The starting design was a 69-residue helical minibinder, set against a mostly helical face of a hemerythrin from Hyphomicrobiales. All structures and binding effects described here were computed, and none was measured.

Target sequence: MGRQNLRLGSWAPLPAPTFIYNTDFSNNKGTEMALFEWDDSFSVGIDMVDKQHMILVRAINLLHMAVKANSSDKLLGEIFDTLADYTDVHFTYEEQLFEIYRYPDAEEHIAQHTALLEKVLHLKRQWEAGNAEIGREVLDFLVGWLHDHILGSDRAYTAYLQQRMKVA

Starting design: SLPERNVKEIKELFERFKKEILKIGPEFSRRQLDLVERVYNRFIASKGKDEKLYTILKQFFEYFLKNSQ

Binder helix 2 ran along the site, placing Phe28 against target Met48, Gln52 and Tyr93, Gln32 against target Ile55, and Leu35 among target Leu62, Glu78, Ile79 and Thr82. Its Arg42 formed a salt bridge with target Glu78. Helix 3 covered the target from Arg58 to Asn70, using Lys52, Ile56, Gln59, Phe60, Tyr63 and Phe64, while helix 1 rested Ile24 on target Lys51 and Ile55. Each mutant was built on, and compared with, the best design so far, called the template.

The N67F mutant was evaluated, and the predicted verdict was detrimental. Binder Asn67, in helix 3, had only grazed target Glu37, Trp38 and Arg58. The mutant could not be placed reliably, so contacts did not explain the loss, although a large nonpolar ring may have suited this partly charged edge poorly.

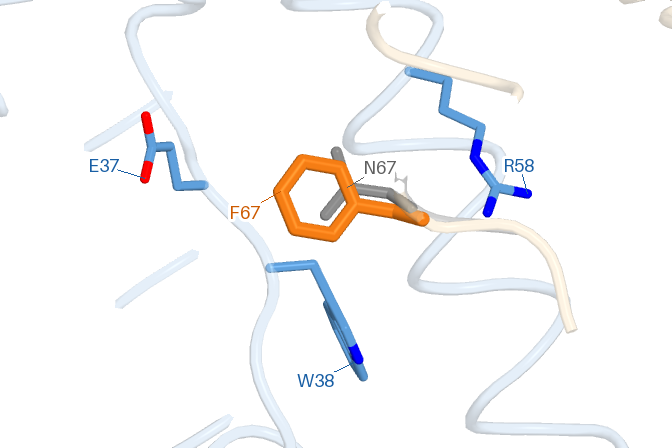
N67F beside target Glu37, Trp38 and Arg58, with the old side chain gray, the new one orange and target residues blue. The close-ups each come from a single predicted structure, whose polar contacts are dashed; the text counts only contacts that most of the models share.

R42H was flagged as probably looser than the template in predicted binding. Binder Arg42 had paired with target Glu78, despite lying near the positive charge of target Lys74. No dependable structure emerged with histidine, which is shorter and mostly neutral and presumably could not maintain the salt bridge.

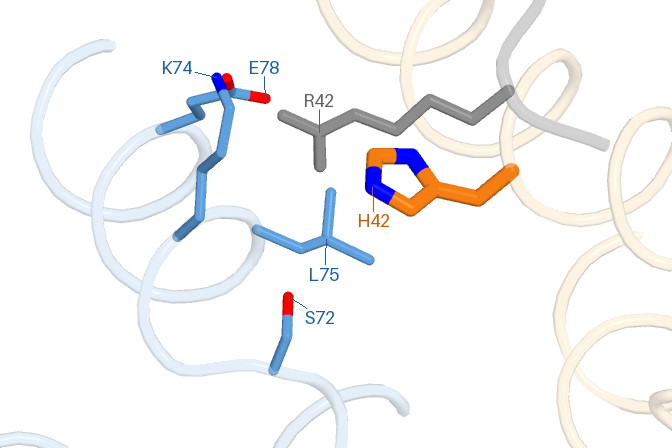
R42H with target Ser72, Lys74, Leu75 and Glu78.

The binder was changed by V39I, and what followed was a large enhancement of predicted binding. In helix 2, Val39 had scarcely reached target Leu75, whereas Ile39 packed against it. Isoleucine keeps the branched shape of valine and adds one carbon, which probably closed a gap between nonpolar surfaces. This mutant became the template.

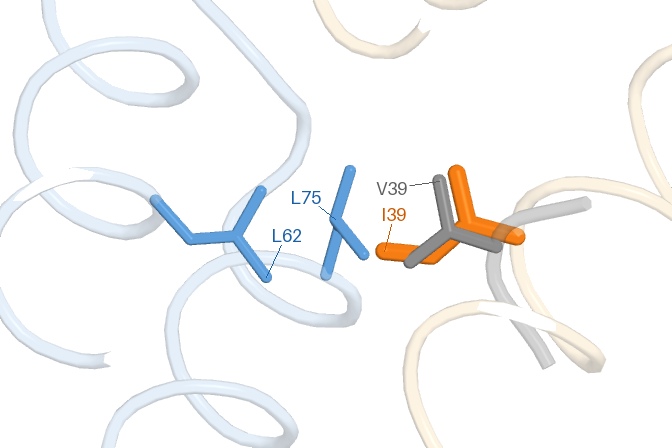
V39I with target Leu62 and Leu75.

When binding was assessed for R42Y+L53A+E62N, the mutant was predicted to bind far less strongly than the template. Binder Arg42 had supplied a salt bridge, Leu53 had brushed target Leu75, and Glu62 had made no lasting target contact. Losing the bridge was a plausible cost, but with no reliable structure and three simultaneous mutations, the blame could not be divided.

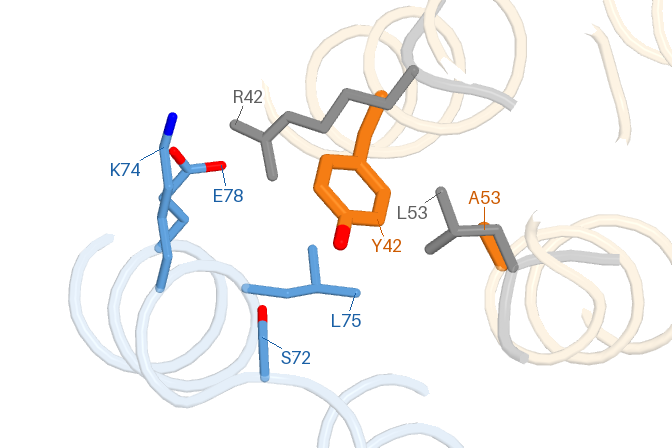
R42Y and L53A with target Ser72, Lys74, Leu75 and Glu78.

For the R42E mutant, the computed verdict was detrimental. Binder Arg42 had bridged to target Glu78, while Glu42 held no steady contact with the target. Reversing the charge might have attracted target Lys74, but no such pair appeared. The inference was that pairing with Glu78 mattered more than relieving repulsion from Lys74.

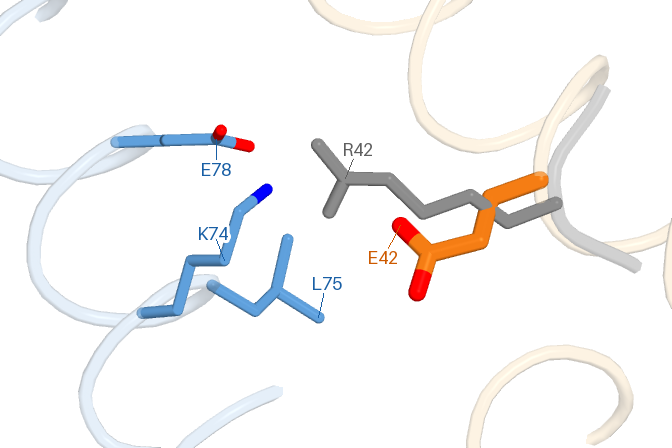
R42E with target Lys74, Leu75 and Glu78.

Modelling flagged I24S+R42K+Q59L as probably far looser than the template. In that template, binder Ile24 only skimmed target Arg58, Arg42 paired with target Glu78, and Gln59 lay on target Met65. Lysine kept the positive charge, though with less reach and fewer hydrogen-bond donors than arginine. The mutant had no trustworthy placement, and the cause remained unresolved.

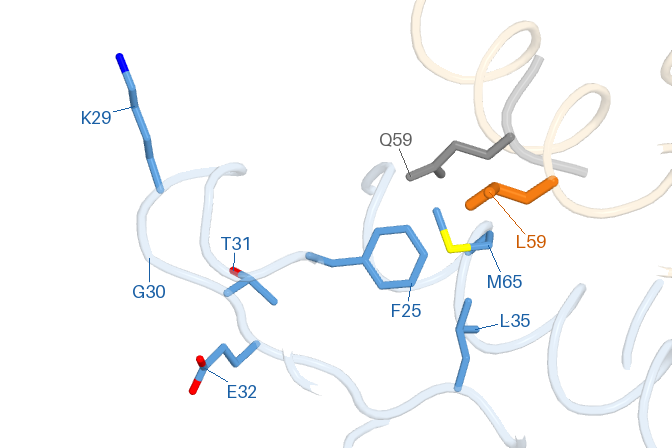
Q59L with target Met65 and nearby target residues, including Phe25, Thr31 and Leu35.

Changing the binder by Q32L led to an enhancement of predicted binding. Binder Gln32 had hydrogen-bonded to the backbone of target Ile55 and leaned on target Arg58. Leu32 instead packed against target Tyr86 and made a backbone hydrogen bond to it, as binder Phe28, Ser29 and Arg31 now also did. A nonpolar, helix-favoring side chain apparently let this part of helix 2 settle against the aromatic ring. Q32L joined V39I in the template.

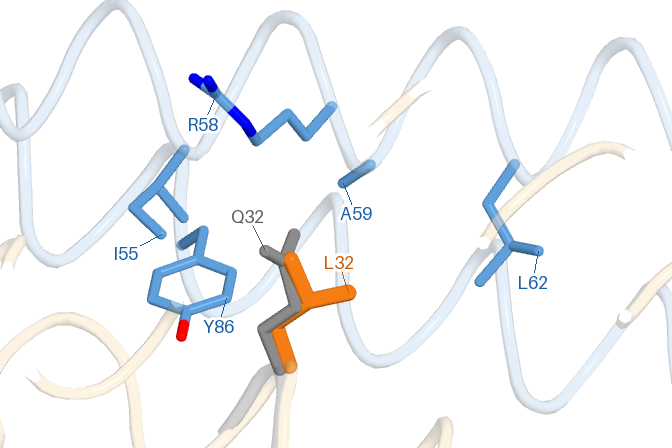
Q32L with target Ile55, Arg58, Ala59, Leu62 and Tyr86.

Assessed against the target, I56V+Y63E+N67Q was expected to bind about as strongly as the template, which was retained. Binder Val56 kept contact with target Ala66 but lost Ala69. Binder Tyr63 had packed against target Arg58, Asn61 and Met65 and hydrogen-bonded to Asn61; Glu63 lay on target Leu35 and Met65, near the like charge of Glu37. Binder position 67 gave up a backbone hydrogen bond to target Arg58, while binder Phe64 gained one. The contacts did not readily explain why the apparent losses cost so little.

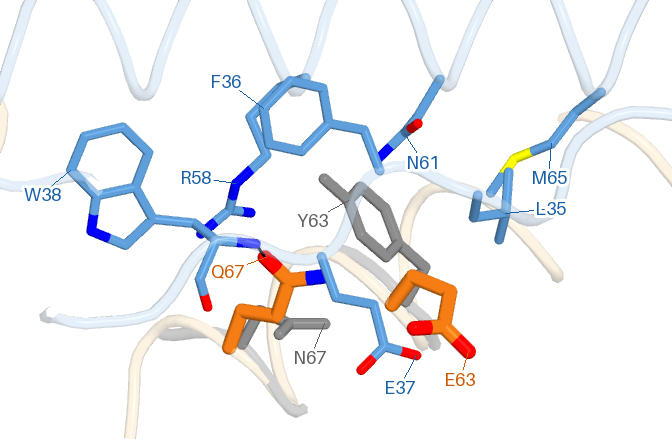
Y63E and N67Q with target Leu35, Phe36, Glu37, Trp38, Arg58, Asn61 and Met65.

F28S+R38Y+F60L was evaluated, with a predicted verdict of strongly detrimental. Binder Phe28 had packed against target Gln52, Arg38 had formed a salt bridge with target Glu78, and Phe60 had covered target Leu62 and Met65. No convincing complex was obtained. Reducing nonpolar bulk on two helices while removing a charge pair may have been too much at once.

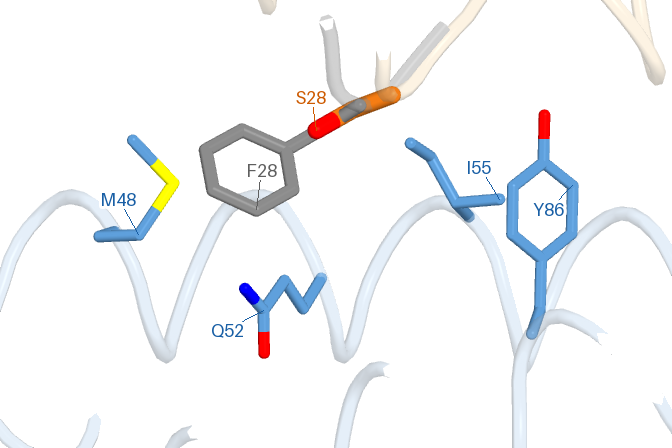
F28S with target Met48, Gln52, Ile55 and Tyr86.

The prediction flagged R30W+R42Y+K52D as probably looser than the template. Binder Arg30 had just reached target Tyr86, and Trp30 found no steady partner. Binder Tyr42 replaced the salt bridge with hydrogen bonds to target Lys74 and Glu78, while Asp52 lost the hold that Lys52 had on target Asn70. Helix 2 gained packing elsewhere, but its Arg31 and Leu32 lost contacts with target Tyr86. The new interactions seemingly did not repay those surrendered.

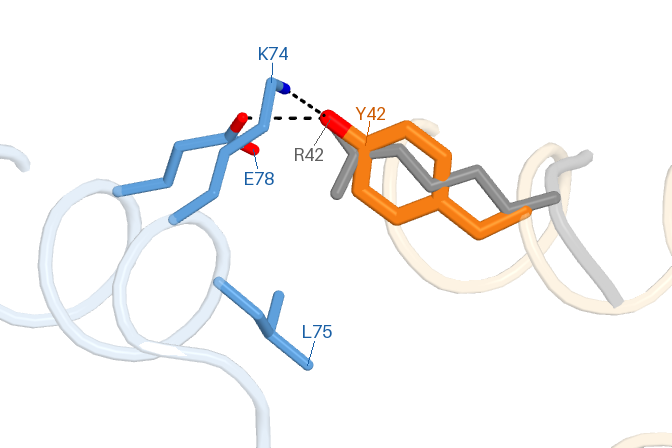
R42Y with target Lys74, Leu75 and Glu78.

The binder was altered by N6K+Q59N+N67S, with essentially no net effect on computed binding. Binder position 6 had no steady target contact in either form. Binder Asn59 preserved the packing on target Met65 and added Met33, and Ser67 hydrogen-bonded to target Arg58 in place of the earlier backbone bond. Small polar residues thus seemed acceptable at both helix 3 positions, and the template stayed unchanged.

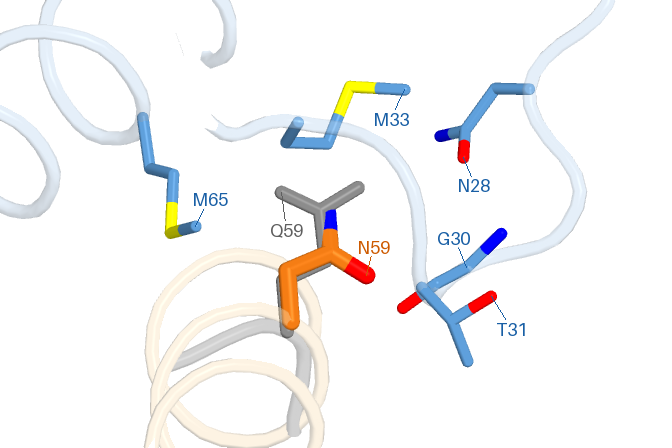
Q59N with target Asn28, Gly30, Thr31, Met33 and Met65.

When F28V+Q59N+N67Q was assessed, the mutant was predicted to bind more strongly than the template. Where binder Phe28 had packed against target Gln52, Val28 fitted against Met48, Lys51 and Gln52. Binder Asn59 stayed on target Met65, and Gln67 hydrogen-bonded to the backbone of target Trp38, replacing the bond to Arg58. Binder Leu32 gained packing on target Ile55 and Ala59, and Ile24 gained a backbone hydrogen bond to target Lys51, while binder Ser29, Arg31 and Leu32 lost theirs to target Tyr86. The smaller valine may have let helix 2 reseat, but no mutation was tested alone. All three were carried into the template.

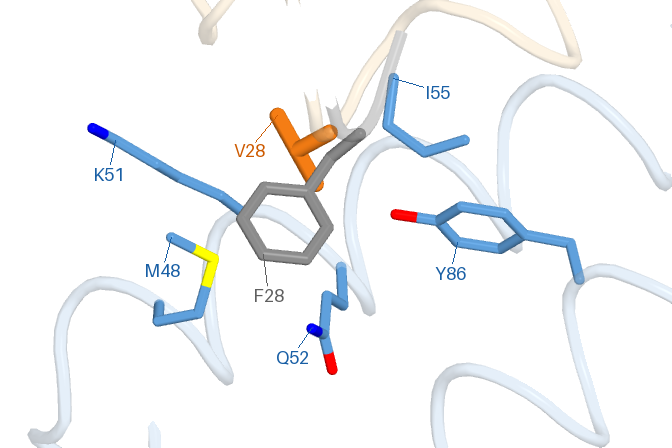
F28V with target Met48, Lys51, Gln52, Ile55 and Tyr86.

The computed verdict on I39E+I56L+K66R was severely detrimental. Binder Ile39 had rested on target Leu75 and Ile56 on target Ala66 and Ala69, while Lys66 had no regular partner. The mutant could not be positioned with confidence. Burying a carboxylate against leucine is costly, which made I39E a reasonable suspect, although the other mutations could have contributed.

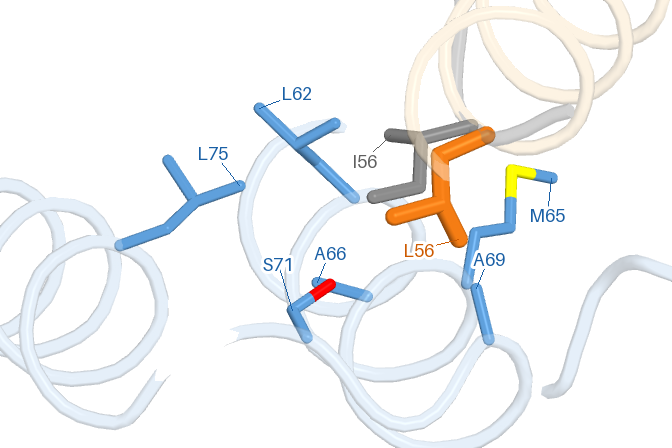
I56L, with the mutant laid onto the template's pose, beside target Leu62, Met65, Ala66, Ala69, Ser71 and Leu75.

K52I was flagged as probably indistinguishable from the template in modelled affinity. Binder Lys52 had packed against target Asn70, in a loop, and hydrogen-bonded to its backbone. Ile52 packed against target Ser71 instead. The hydrogen bond therefore appeared replaceable, and the mutation was not kept.

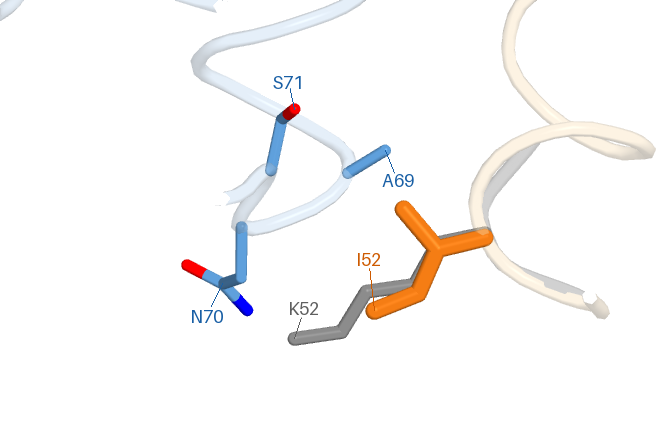
K52I with target Ala69, Asn70 and Ser71.

The binder was changed by L35A+N59G+K66R, and little net effect on predicted binding followed. Binder Leu35 had touched target Leu62, Glu78, Ile79 and Thr82, of which Ala35 retained only Thr82. Binder Gly59 hardly reached target Met65, and Arg38 lost its salt bridge to target Glu78. In return, binder Arg66 paired with target Glu37, and packing was redistributed, with binder Ile56 taking over from Phe60 on target Met65. These gains may have offset the losses, and the template was retained.

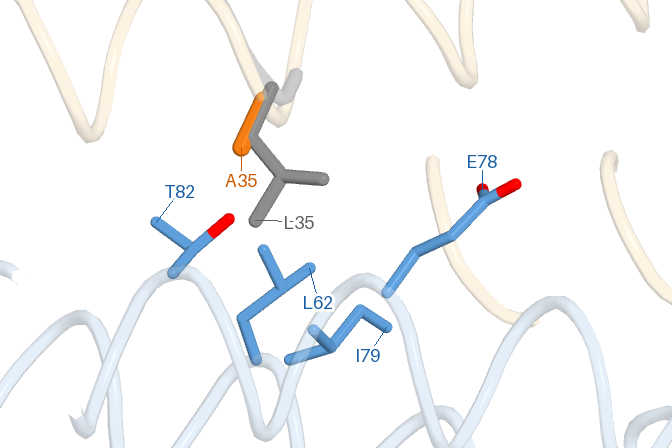
L35A with target Leu62, Glu78, Ile79 and Thr82.

Binding was assessed for K52R, and the mutant was computed to bind about as strongly as the template. Binder Arg52 reproduced the packing of lysine on target Asn70 and the hydrogen bond to its backbone, as might be expected of another long, positive side chain. Binder Tyr63 lost contact with target Ala34 at no evident cost. The template kept Lys52.

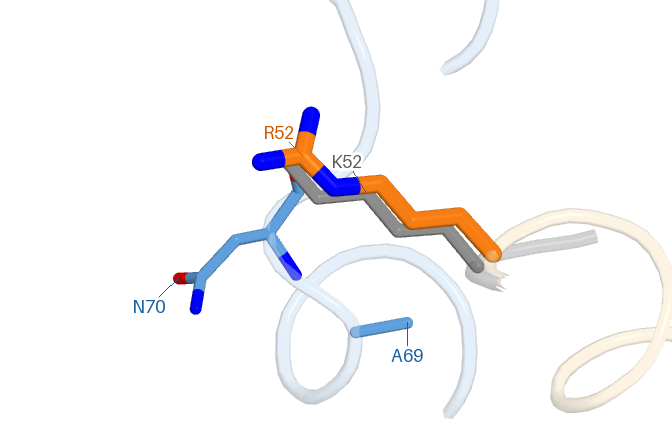
K52R with target Ala69 and Asn70.

V28F+L35G+N59F was evaluated, and the predicted verdict was strongly detrimental. Binder Phe28 lay on target Tyr93, away from the Met48, Lys51 and Gln52 patch that valine had occupied. Binder Gly35 kept only a faint contact with target Thr82, while Phe59 added target Met33 to the existing packing on Met65. Binder Leu32 shifted from target Ile55 to Tyr86, and Ile24 lost its bond to target Lys51. Glycine removes packing and tends to destabilize helices, so it may have compounded the return of the bulky ring, but the effects were not separated.

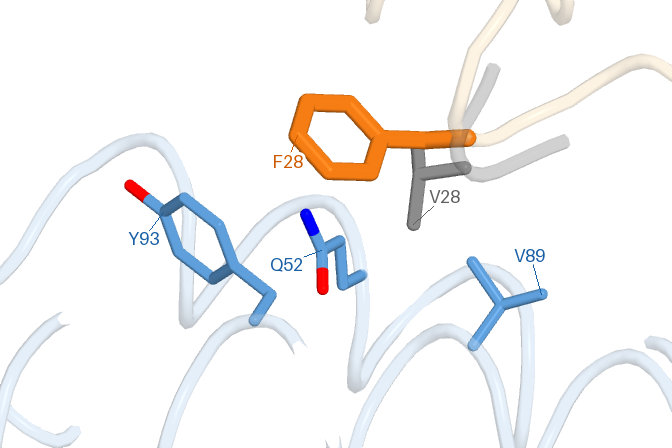
V28F, with the old binder laid onto the new pose, beside target Gln52, Val89 and Tyr93.

The best design overall carried F28V+Q32L+V39I+Q59N+N67Q. It was predicted to bind far better than the start, and its interface was modelled with confidence.

Final design: SLPERNVKEIKELFERFKKEILKIGPEVSRRLLDLVERIYNRFIASKGKDEKLYTILKNFFEYFLKQSQ

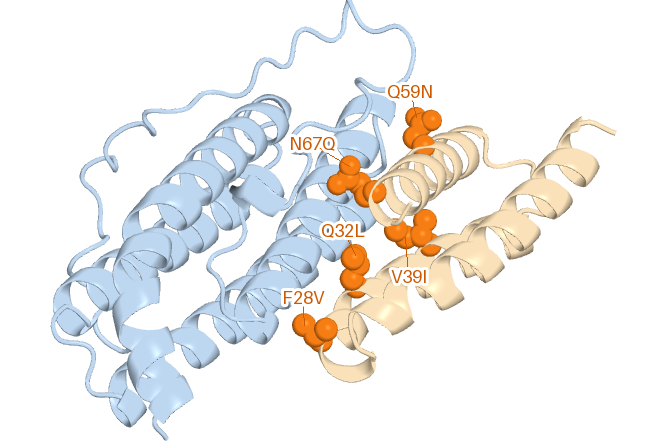
The whole final complex, with the target pale blue, the binder pale orange and side chains that differ from the start as orange spheres.

The predictions favored a row of aliphatic side chains on binder helix 2. The clearest evidence, from single mutations, supported Ile39 against target Leu75 and Leu32, which ended up against target Ile55 and Ala59. Binder Val28 was favored only as part of a group. Binder Leu35 packed broadly, and among combined mutations alanine was tolerated there, whereas glycine accompanied a large loss. Beside this row, binder Arg38 and Arg42 paired with target Glu78, and every mutant that replaced Arg42 fared worse.

On helix 3, the favored design kept nonpolar Ile56 and Phe60 over target Leu62, Met65, Ala66 and Ala69, with aromatic Tyr63 and Phe64 on target Arg58, although Tyr63 appeared replaceable. Binder position 52 accepted lysine, arginine or isoleucine, and positions 59 and 67 accepted modest polar residues. The predictions argued against histidine or glutamate at binder position 42 and phenylalanine at 67 and, less certainly, against a charge at 39, serine at 28 or glycine at 35.